The starting design is a nanobody modelled against small ribosomal subunit protein eS24 from an unclassified Candidatus Bathyarchaeota, where it sits across a mostly helical surface. Every structure here is computed, and every verdict on binding is a prediction drawn from the modelled interface, not a measurement.

Target sequence: MDIEVLEEFYNPLLERREVRFQVKHPGSATPERFKVRQALREVFNVDLDRLFILRLVTKTGMNVSEGICHIYENPENVKYLVPRHIYVKNLPPEERAKLKEAR

Starting nanobody: QVQLVETGGGLVQPGGSLKLSCAASGSSLRNYITGWYRQAPGKQRELVATMAFYYLEISEDSVKGRFTISRDNAKNTVYLQMNSLKPEDTAVYYCNAYDLLTGGKEYWGQGTQVTVSS

Predicted starting complex, target first:
Amino acid sequence: MDIEVLEEFYNPLLERREVRFQVKHPGSATPERFKVRQALREVFNVDLDRLFILRLVTKTGMNVSEGICHIYENPENVKYLVPRHIYVKNLPPEERAKLKEAR
Amino acid sequence: QVQLVETGGGLVQPGGSLKLSCAASGSSLRNYITGWYRQAPGKQRELVATMAFYYLEISEDSVKGRFTISRDNAKNTVYLQMNSLKPEDTAVYYCNAYDLLTGGKEYWGQGTQVTVSS
Repeated sequence: MDIEVLEEFYNPLLERREVRFQVKHPGSATPERFKVRQALREVFNVDLDRLFILRLVTKTGMNVSEGICHIYENPENVKYLVPRHIYVKNLPPEERAKLKEAR
Repeated sequence: QVQLVETGGGLVQPGGSLKLSCAASGSSLRNYITGWYRQAPGKQRELVATMAFYYLEISEDSVKGRFTISRDNAKNTVYLQMNSLKPEDTAVYYCNAYDLLTGGKEYWGQGTQVTVSS
């Protein structure tokens, strides 16, 4: 898959980068969110504890997805600024399954 | 690759407290989802608490409000504070780490025995 950064805004009040991006995935279904998150980590050269995908939607035409991610300057702010439902969506599938099984 | 060593288990009376430690070496825990599991004799291993990115996830209702997971990245260590211990909490407690960079490699400690005498 190929990542293209479309826009980036730095939010100084929240100490985070707010990024709009595209994923090109010719001949493939929409990539799993955690796989896209790993690819974005390599693009931005940051650890995963700083990077969270808020939205990932496949565009009409089925070969391109568009998304929004936030990159936190200080990973300790994540627990105050990232809603739990976004955190859970950013987990690997195996870890999400563990939360369901533990009930 | 990470190695995990649990300490802090032991014998305690009902109502007592213990703090378990899981020291990691070989790799920084910043790239791992970490958790505590327990296994009582004759039972399946069950999730007690998990933590990634400073979020606390406690999945078993019987430990909510009594057990707290925490992590100190500078010491590369995960903790489980256990309060108001009950005989039902008697088990071997295991530390777990899930590798976020490779997506699927899991590492386990050797376990530490916690015994709550009635």

Residues are numbered sequentially along each chain, not by an antibody scheme. All three binding loops take part. In CDR1, Arg30 forms salt bridges with target Asp47 and Asp49. In CDR2, Phe53, Tyr54 and Tyr55 cover a patch that includes target Leu48, Pro75 and Tyr87. In CDR3, Tyr98, Leu100 and Leu101 lie against target residues including Phe34, Arg41 and Pro92.

Q: What does Tyr55→Met + Tyr98→Arg do to the starting design?

A: Predicted binding is weaker. Tyr55 had hydrogen-bonded to the backbone of target Val78 and Val82, and Tyr98 to target Glu94. The variant cannot be placed reliably, so its contacts offer no explanation, and neither change can be blamed alone.

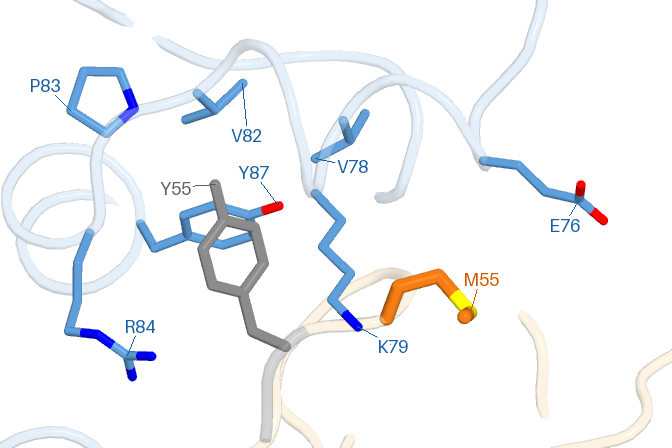
Tyr55→Met is shown with the old side chain in gray, the new in orange, and target residues including Val78, Val82 and Tyr87 in blue. Here and below, any dashes link polar atoms that lie close in one sampled model; the text goes by what most predictions agree on, which may be fewer bonds.

Q: How does Phe53→Ala, in CDR2, fare?

A: The modelled interface deteriorates. The ring had nestled among target Arg37, Leu48, Asp49, Phe52 and Tyr87. The new pose is uncertain, but alanine's methyl group probably cannot fill that space.

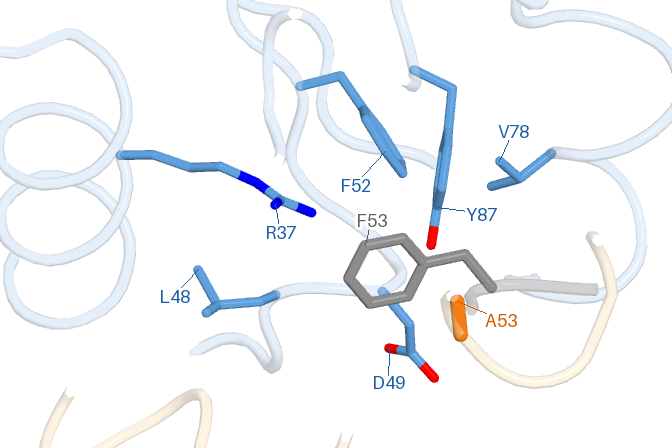
Phe53→Ala appears among target Arg37, Leu48, Asp49, Phe52 and Tyr87.

Q: What about Thr50→Lys + Gly103→Gln, in CDR2 and CDR3?

A: The pair is predicted to weaken binding. Thr50 only grazed target Glu95 and Leu99, as Gly103 did target Gln38 and Glu94. With no dependable pose for the longer, polar replacements, the cause is unclear.

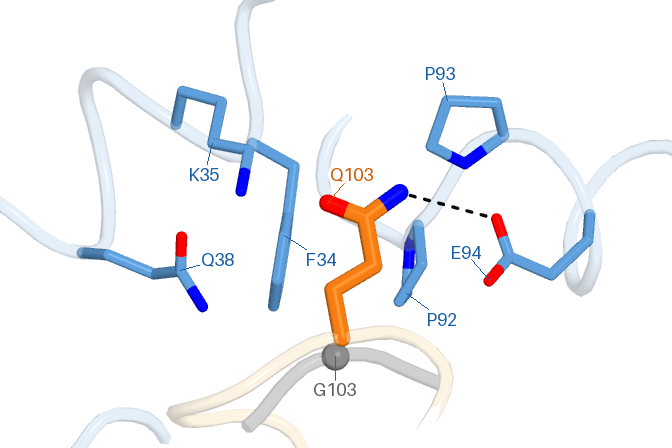
Gly103→Gln is drawn with target Phe34, Gln38, Pro92 and Glu94.

Q: What follows from Arg30→Gly + Tyr54→Phe?

A: The modelled interface improves, and this design becomes the running best. Position 30 trades its salt bridges for backbone-to-backbone hydrogen bonds with target Leu48 and Asp49, while binder Ser28 and Asn31 gain hydrogen bonds to target Asp47. Glycine may let CDR1 settle closer. Phe54 keeps target Pro75 and Glu76 but leaves Lys79, and the share owed to each change is unknown.

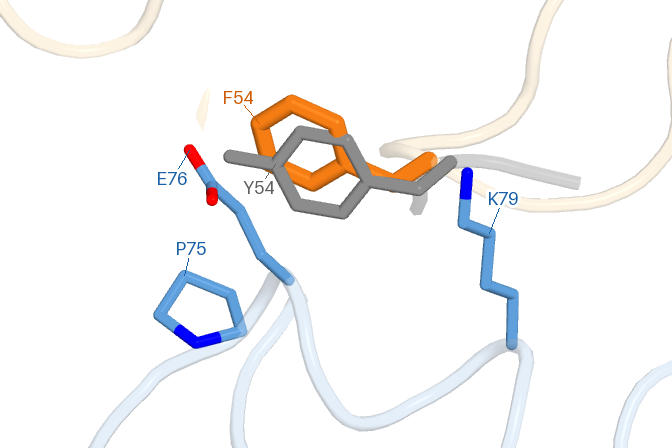
Tyr54→Phe is shown beside target Pro75, Glu76 and Lys79.

Q: With those changes kept, what does Gly104→Tyr do in CDR3?

A: The modelled interaction gets weaker. Glycine merely brushed target Glu94, whereas tyrosine reaches target Phe34 and Pro92. However, binder Phe53 loses contact with target Phe52, which suggests that fitting a ring here disturbs packing elsewhere.

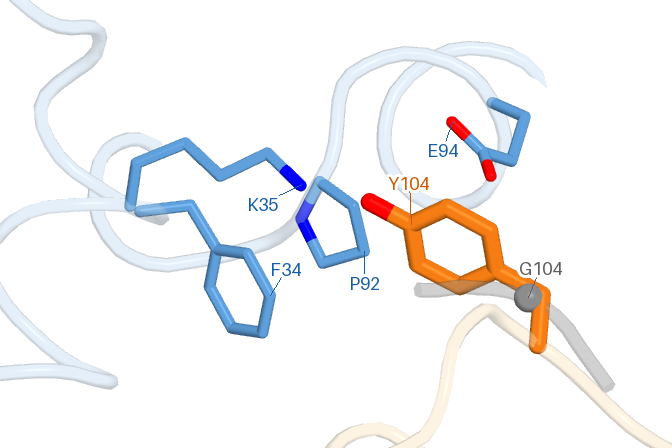
Gly104→Tyr appears with target Phe34, Lys35, Pro92 and Glu94.

Q: How does Asn31→His + Ile33→Thr, both in CDR1, turn out?

A: Predicted binding is much weaker. Asn31 had hydrogen-bonded to target Asp47 and the Leu48 backbone, and Ile33 had rested against target Leu91 and Glu95. No reliable pose emerges, but histidine may miss the amide's bonding geometry, and threonine offers less nonpolar surface.

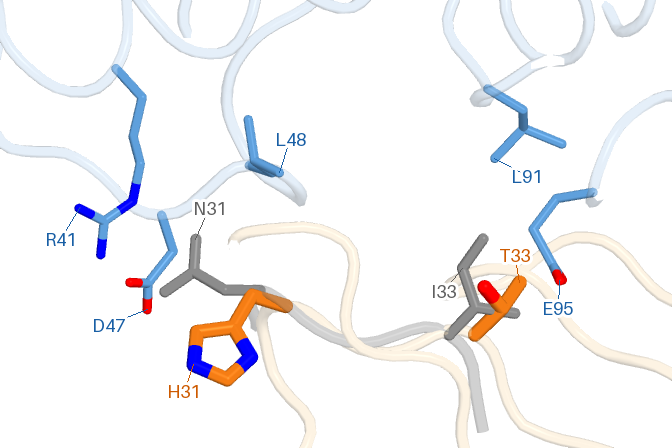
Asn31→His + Ile33→Thr is shown with target Asp47, Leu48, Leu91 and Glu95.

Q: And Ile33→Trp + Tyr98→Trp?

A: The modelled interface deteriorates sharply. Both original residues touched target Glu95, so two bulky indoles might crowd the same area. That is conjecture, since the variant's placement is uncertain.

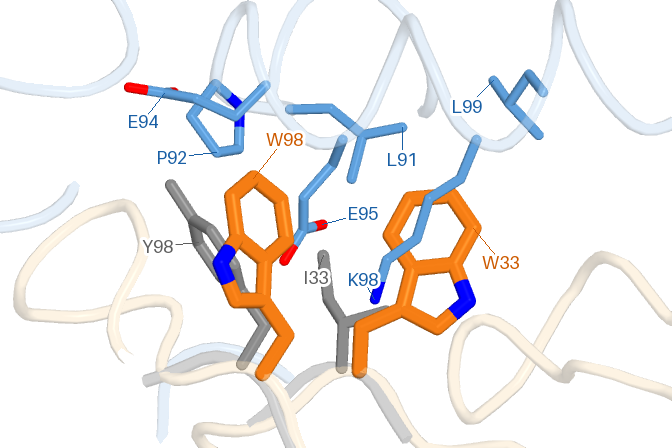
Ile33→Trp + Tyr98→Trp is drawn with target Leu91, Pro92, Glu94 and Glu95.

Q: What does Tyr98→Arg do by itself?

A: It is predicted to strengthen binding and joins the running best. The tyrosine's packing and its hydrogen bond to target Glu94 give way to a salt bridge with target Glu95. Charge pairing apparently outweighs the costs: the arginine sits near the target's positive Lys98, which also loses its salt bridge to binder Glu106.

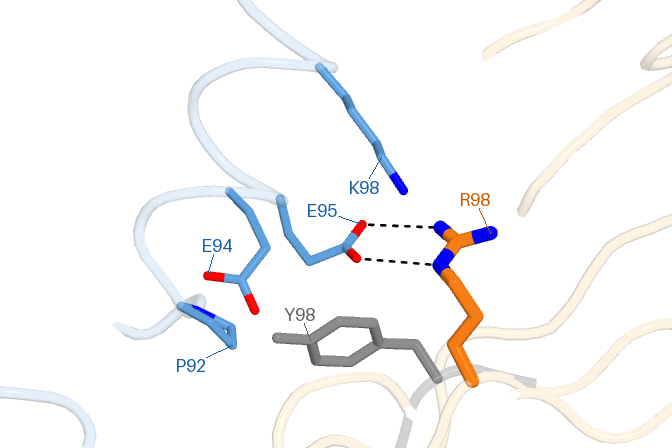
Tyr98→Arg appears beside target Pro92, Glu94, Glu95 and Lys98.

Q: What happens in CDR2 with Phe54→Leu + Tyr55→Gly?

A: The modelled interaction gets far weaker. Leu54 still meets target Pro75 and Glu76, but Gly55 offers only a backbone hydrogen bond to target Tyr87, where tyrosine lay against both Lys79 and Tyr87. Binder Phe53 also loses target Leu48, so the loop probably fits less snugly.

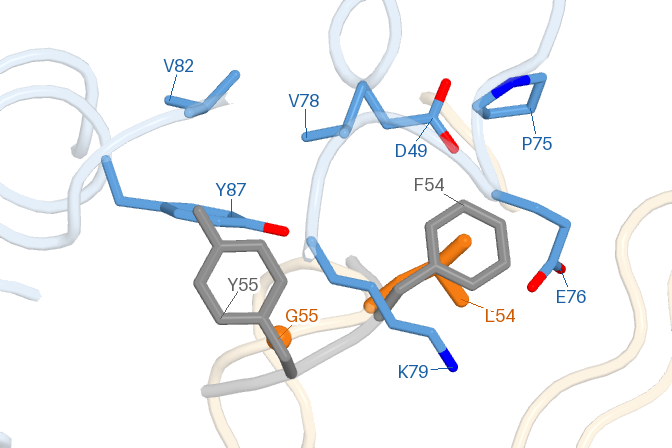
Phe54→Leu + Tyr55→Gly is shown with target Pro75, Glu76, Lys79 and Tyr87.

Q: How about Phe54→Tyr + Tyr55→Glu at the same positions?

A: Predicted binding is weaker. Tyr54 leaves target Asp49, Pro75 and Glu76 and only skims Lys79 and Tyr87. Glu55 touches target Lys79 without forming a salt bridge and no longer covers Tyr87. This patch seems to prefer nonpolar packing to added charge.

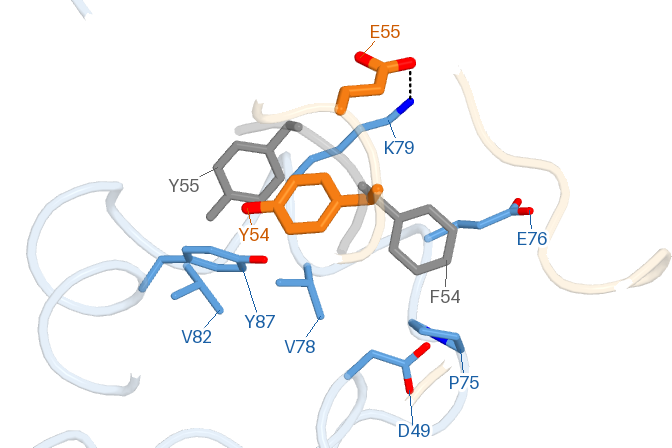
Phe54→Tyr + Tyr55→Glu is drawn with target Pro75, Glu76, Lys79 and Tyr87.

Q: What does Ser28→Gly + Gly30→Ile do in CDR1?

A: It is predicted to weaken binding greatly, and no trustworthy pose results. The hydroxyl that bonded to target Asp47 is gone, and a branched side chain at position 30 may obstruct backbone pairing with target Asp49.

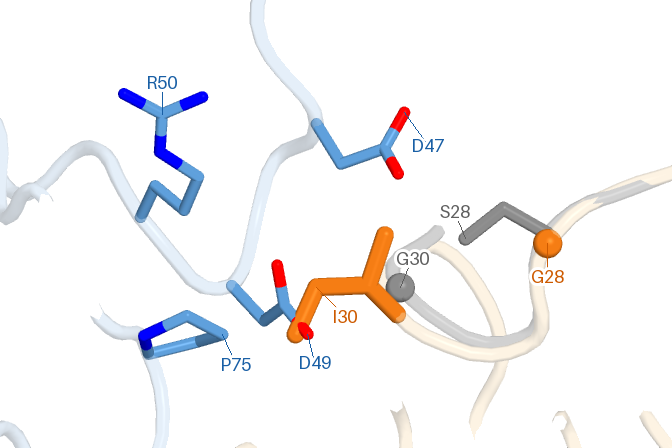
Ser28→Gly + Gly30→Ile is laid onto the earlier design's pose, near target Asp47, Asp49, Arg50 and Pro75.

Q: In CDR3, how does Leu100→Phe + Leu101→Tyr fare?

A: The modelled interface deteriorates markedly. Both rings find partners, including target Leu48, but position 100 loses its backbone hydrogen bond to target Gln38, and position 101 loses target Arg41. The larger side chains may shift the loop.

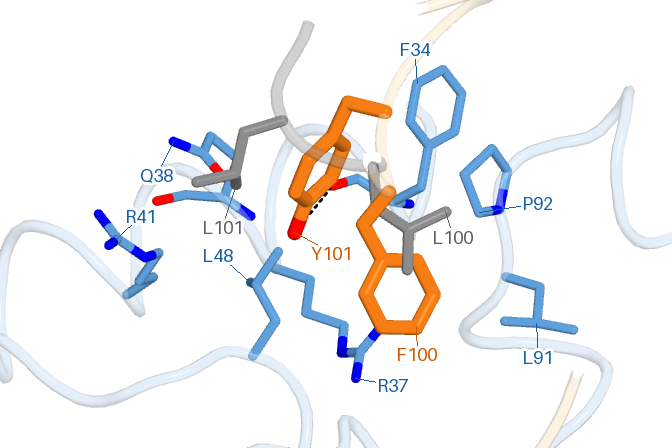
Leu100→Phe + Leu101→Tyr appears among target Phe34, Gln38, Arg41, Leu48 and Pro92.

Q: What comes of Asn31→His + Leu101→Trp?

A: Predicted binding is much weaker. Asn31 had bonded to target Asp47 and Leu48, while Leu101 leaned on target Arg41 and Leu48. Larger rings may fit this shared corner poorly, though the pose is too uncertain to tell.

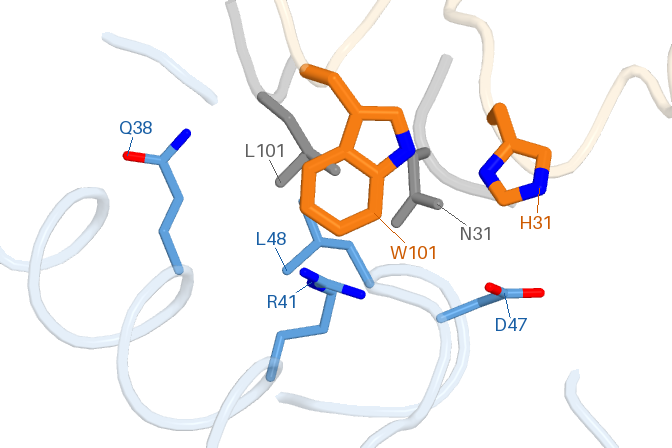
Asn31→His + Leu101→Trp is shown with target Gln38, Arg41, Asp47 and Leu48.

Q: What is the effect of Tyr55→Met + Gly103→Leu?

A: The modelled interaction gets stronger, and both changes carry forward. Met55 gives up a hydrogen bond to target Val82 but stays against Tyr87 and touches Arg84. Leu103 reaches target Phe34 and Pro92, where glycine had no lasting contact. Covering that nonpolar patch plausibly helps, though neither change is isolated. Met55 and Arg98, unfavorable together in the starting design, now both belong to the running best, so context appears to matter.

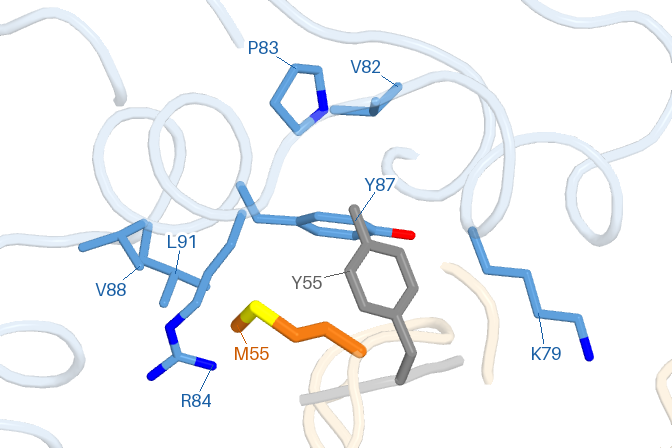
Tyr55→Met is drawn with target Lys79, Val82, Arg84 and Tyr87.

Q: How does Ala52→Ile + Leu101→Ile turn out?

A: Predicted binding is stronger, making this the running best. In CDR2, Ala52 hardly reached target Tyr87 and Leu91, whereas Ile52 presses against both and Leu99, probably filling spare hydrophobic space. Ile101 retains target Arg41 and Leu48 and adds a backbone hydrogen bond to Gln38. Either change, or both, could be responsible.

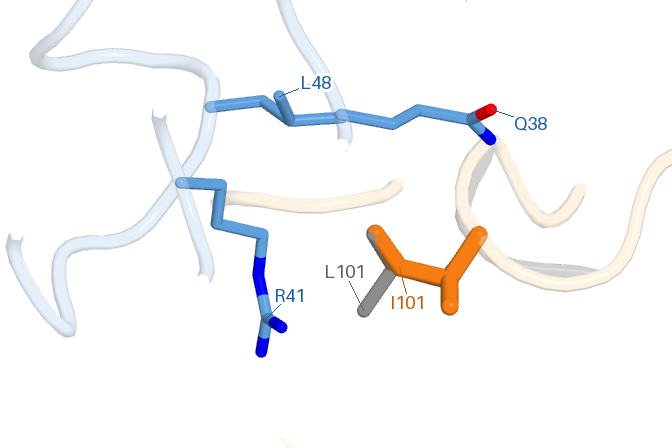
Leu101→Ile appears beside target Gln38, Arg41 and Leu48.

Q: What does Leu56→Ala do in CDR2?

A: Predicted binding is about the same, so the change is not kept. Neither side chain holds a contact with the target, and small gains and losses nearby seem to cancel.

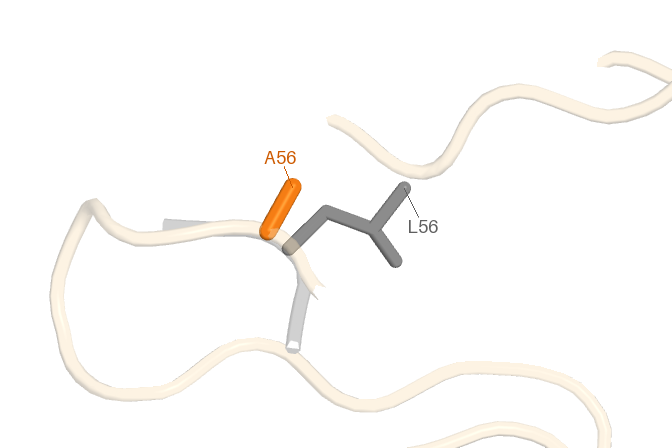
Leu56→Ala is shown, with no target residue close enough to draw.

Q: What about Thr34→Met + Leu56→Ala?

A: The modelled interaction is essentially unchanged, and the running best stands. Binder position 34, in CDR1, makes no lasting contact before or after, which probably explains its small influence.

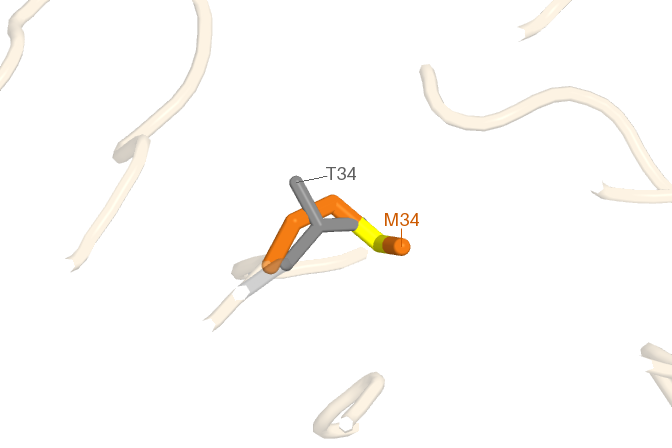
Thr34→Met appears without any target residue in drawing range.

Q: And Leu29→Ile + Leu56→Ala?

A: Predicted binding stays roughly level, and neither change is kept. Although binder position 29 lies between two CDR1 residues that bond to the target, neither leucine nor isoleucine engages it steadily.

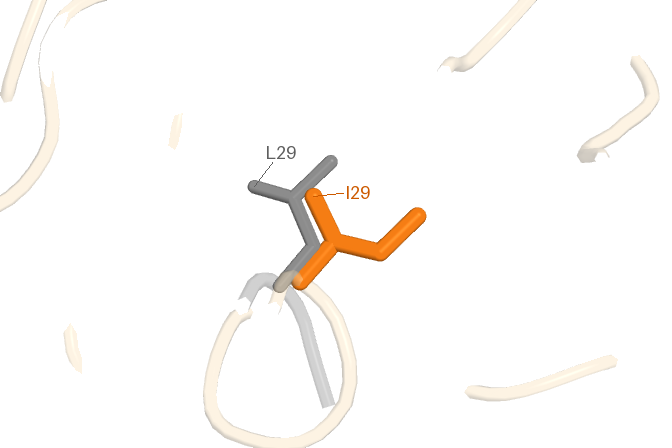
Leu29→Ile is drawn with no target residue near enough to include.

The best design overall carries Arg30→Gly + Ala52→Ile + Tyr54→Phe + Tyr55→Met + Tyr98→Arg + Leu101→Ile + Gly103→Leu. Its predicted binding is far stronger than the starting design's, and its interface is modelled with confidence.

Final nanobody: QVQLVETGGGLVQPGGSLKLSCAASGSSLGNYITGWYRQAPGKQRELVATMIFFMLEISEDSVKGRFTISRDNAKNTVYLQMNSLKPEDTAVYYCNARDLITLGKEYWGQGTQVTVSS

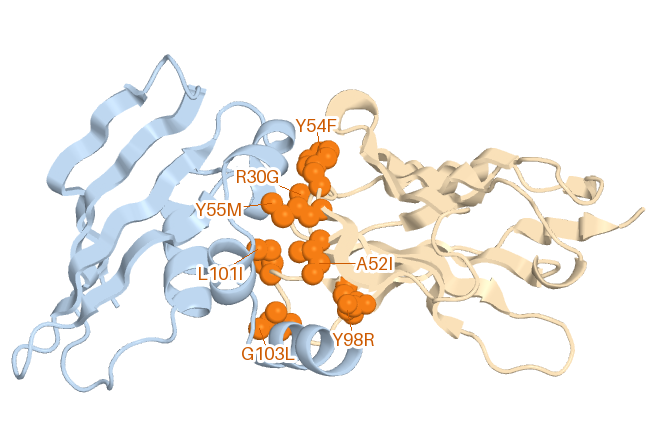
The whole final complex shows the target in pale blue, the binder in pale orange, and side chains that differ from the start as orange spheres.

Against this target, the predictions favor a compact, hydrogen-bonding CDR1, with Ser28, Gly30 and Asn31 meeting target Asp47, Leu48 and Asp49. In CDR2 they favor nonpolar bulk: Phe53 against target Leu48 and Phe52, Phe54 against target Pro75, and Ile52 and Met55 around target Tyr87. In CDR3 they favor a positive Arg98 facing target Glu95, with aliphatic Leu100, Ile101 and Leu103 covering target Phe34, Leu48 and Pro92 while the backbone bonds to target Gln38.

They disfavor trimming binder Phe53 to alanine or placing tyrosine at 104. On the less direct evidence of paired changes, they also disfavor bulkier residues at binder positions 30 and 31, glycine or glutamate at 55, and aromatic rings at 100 and 101. The changes tried at 29, 34 and 56, which lack lasting target contact, make little predicted difference.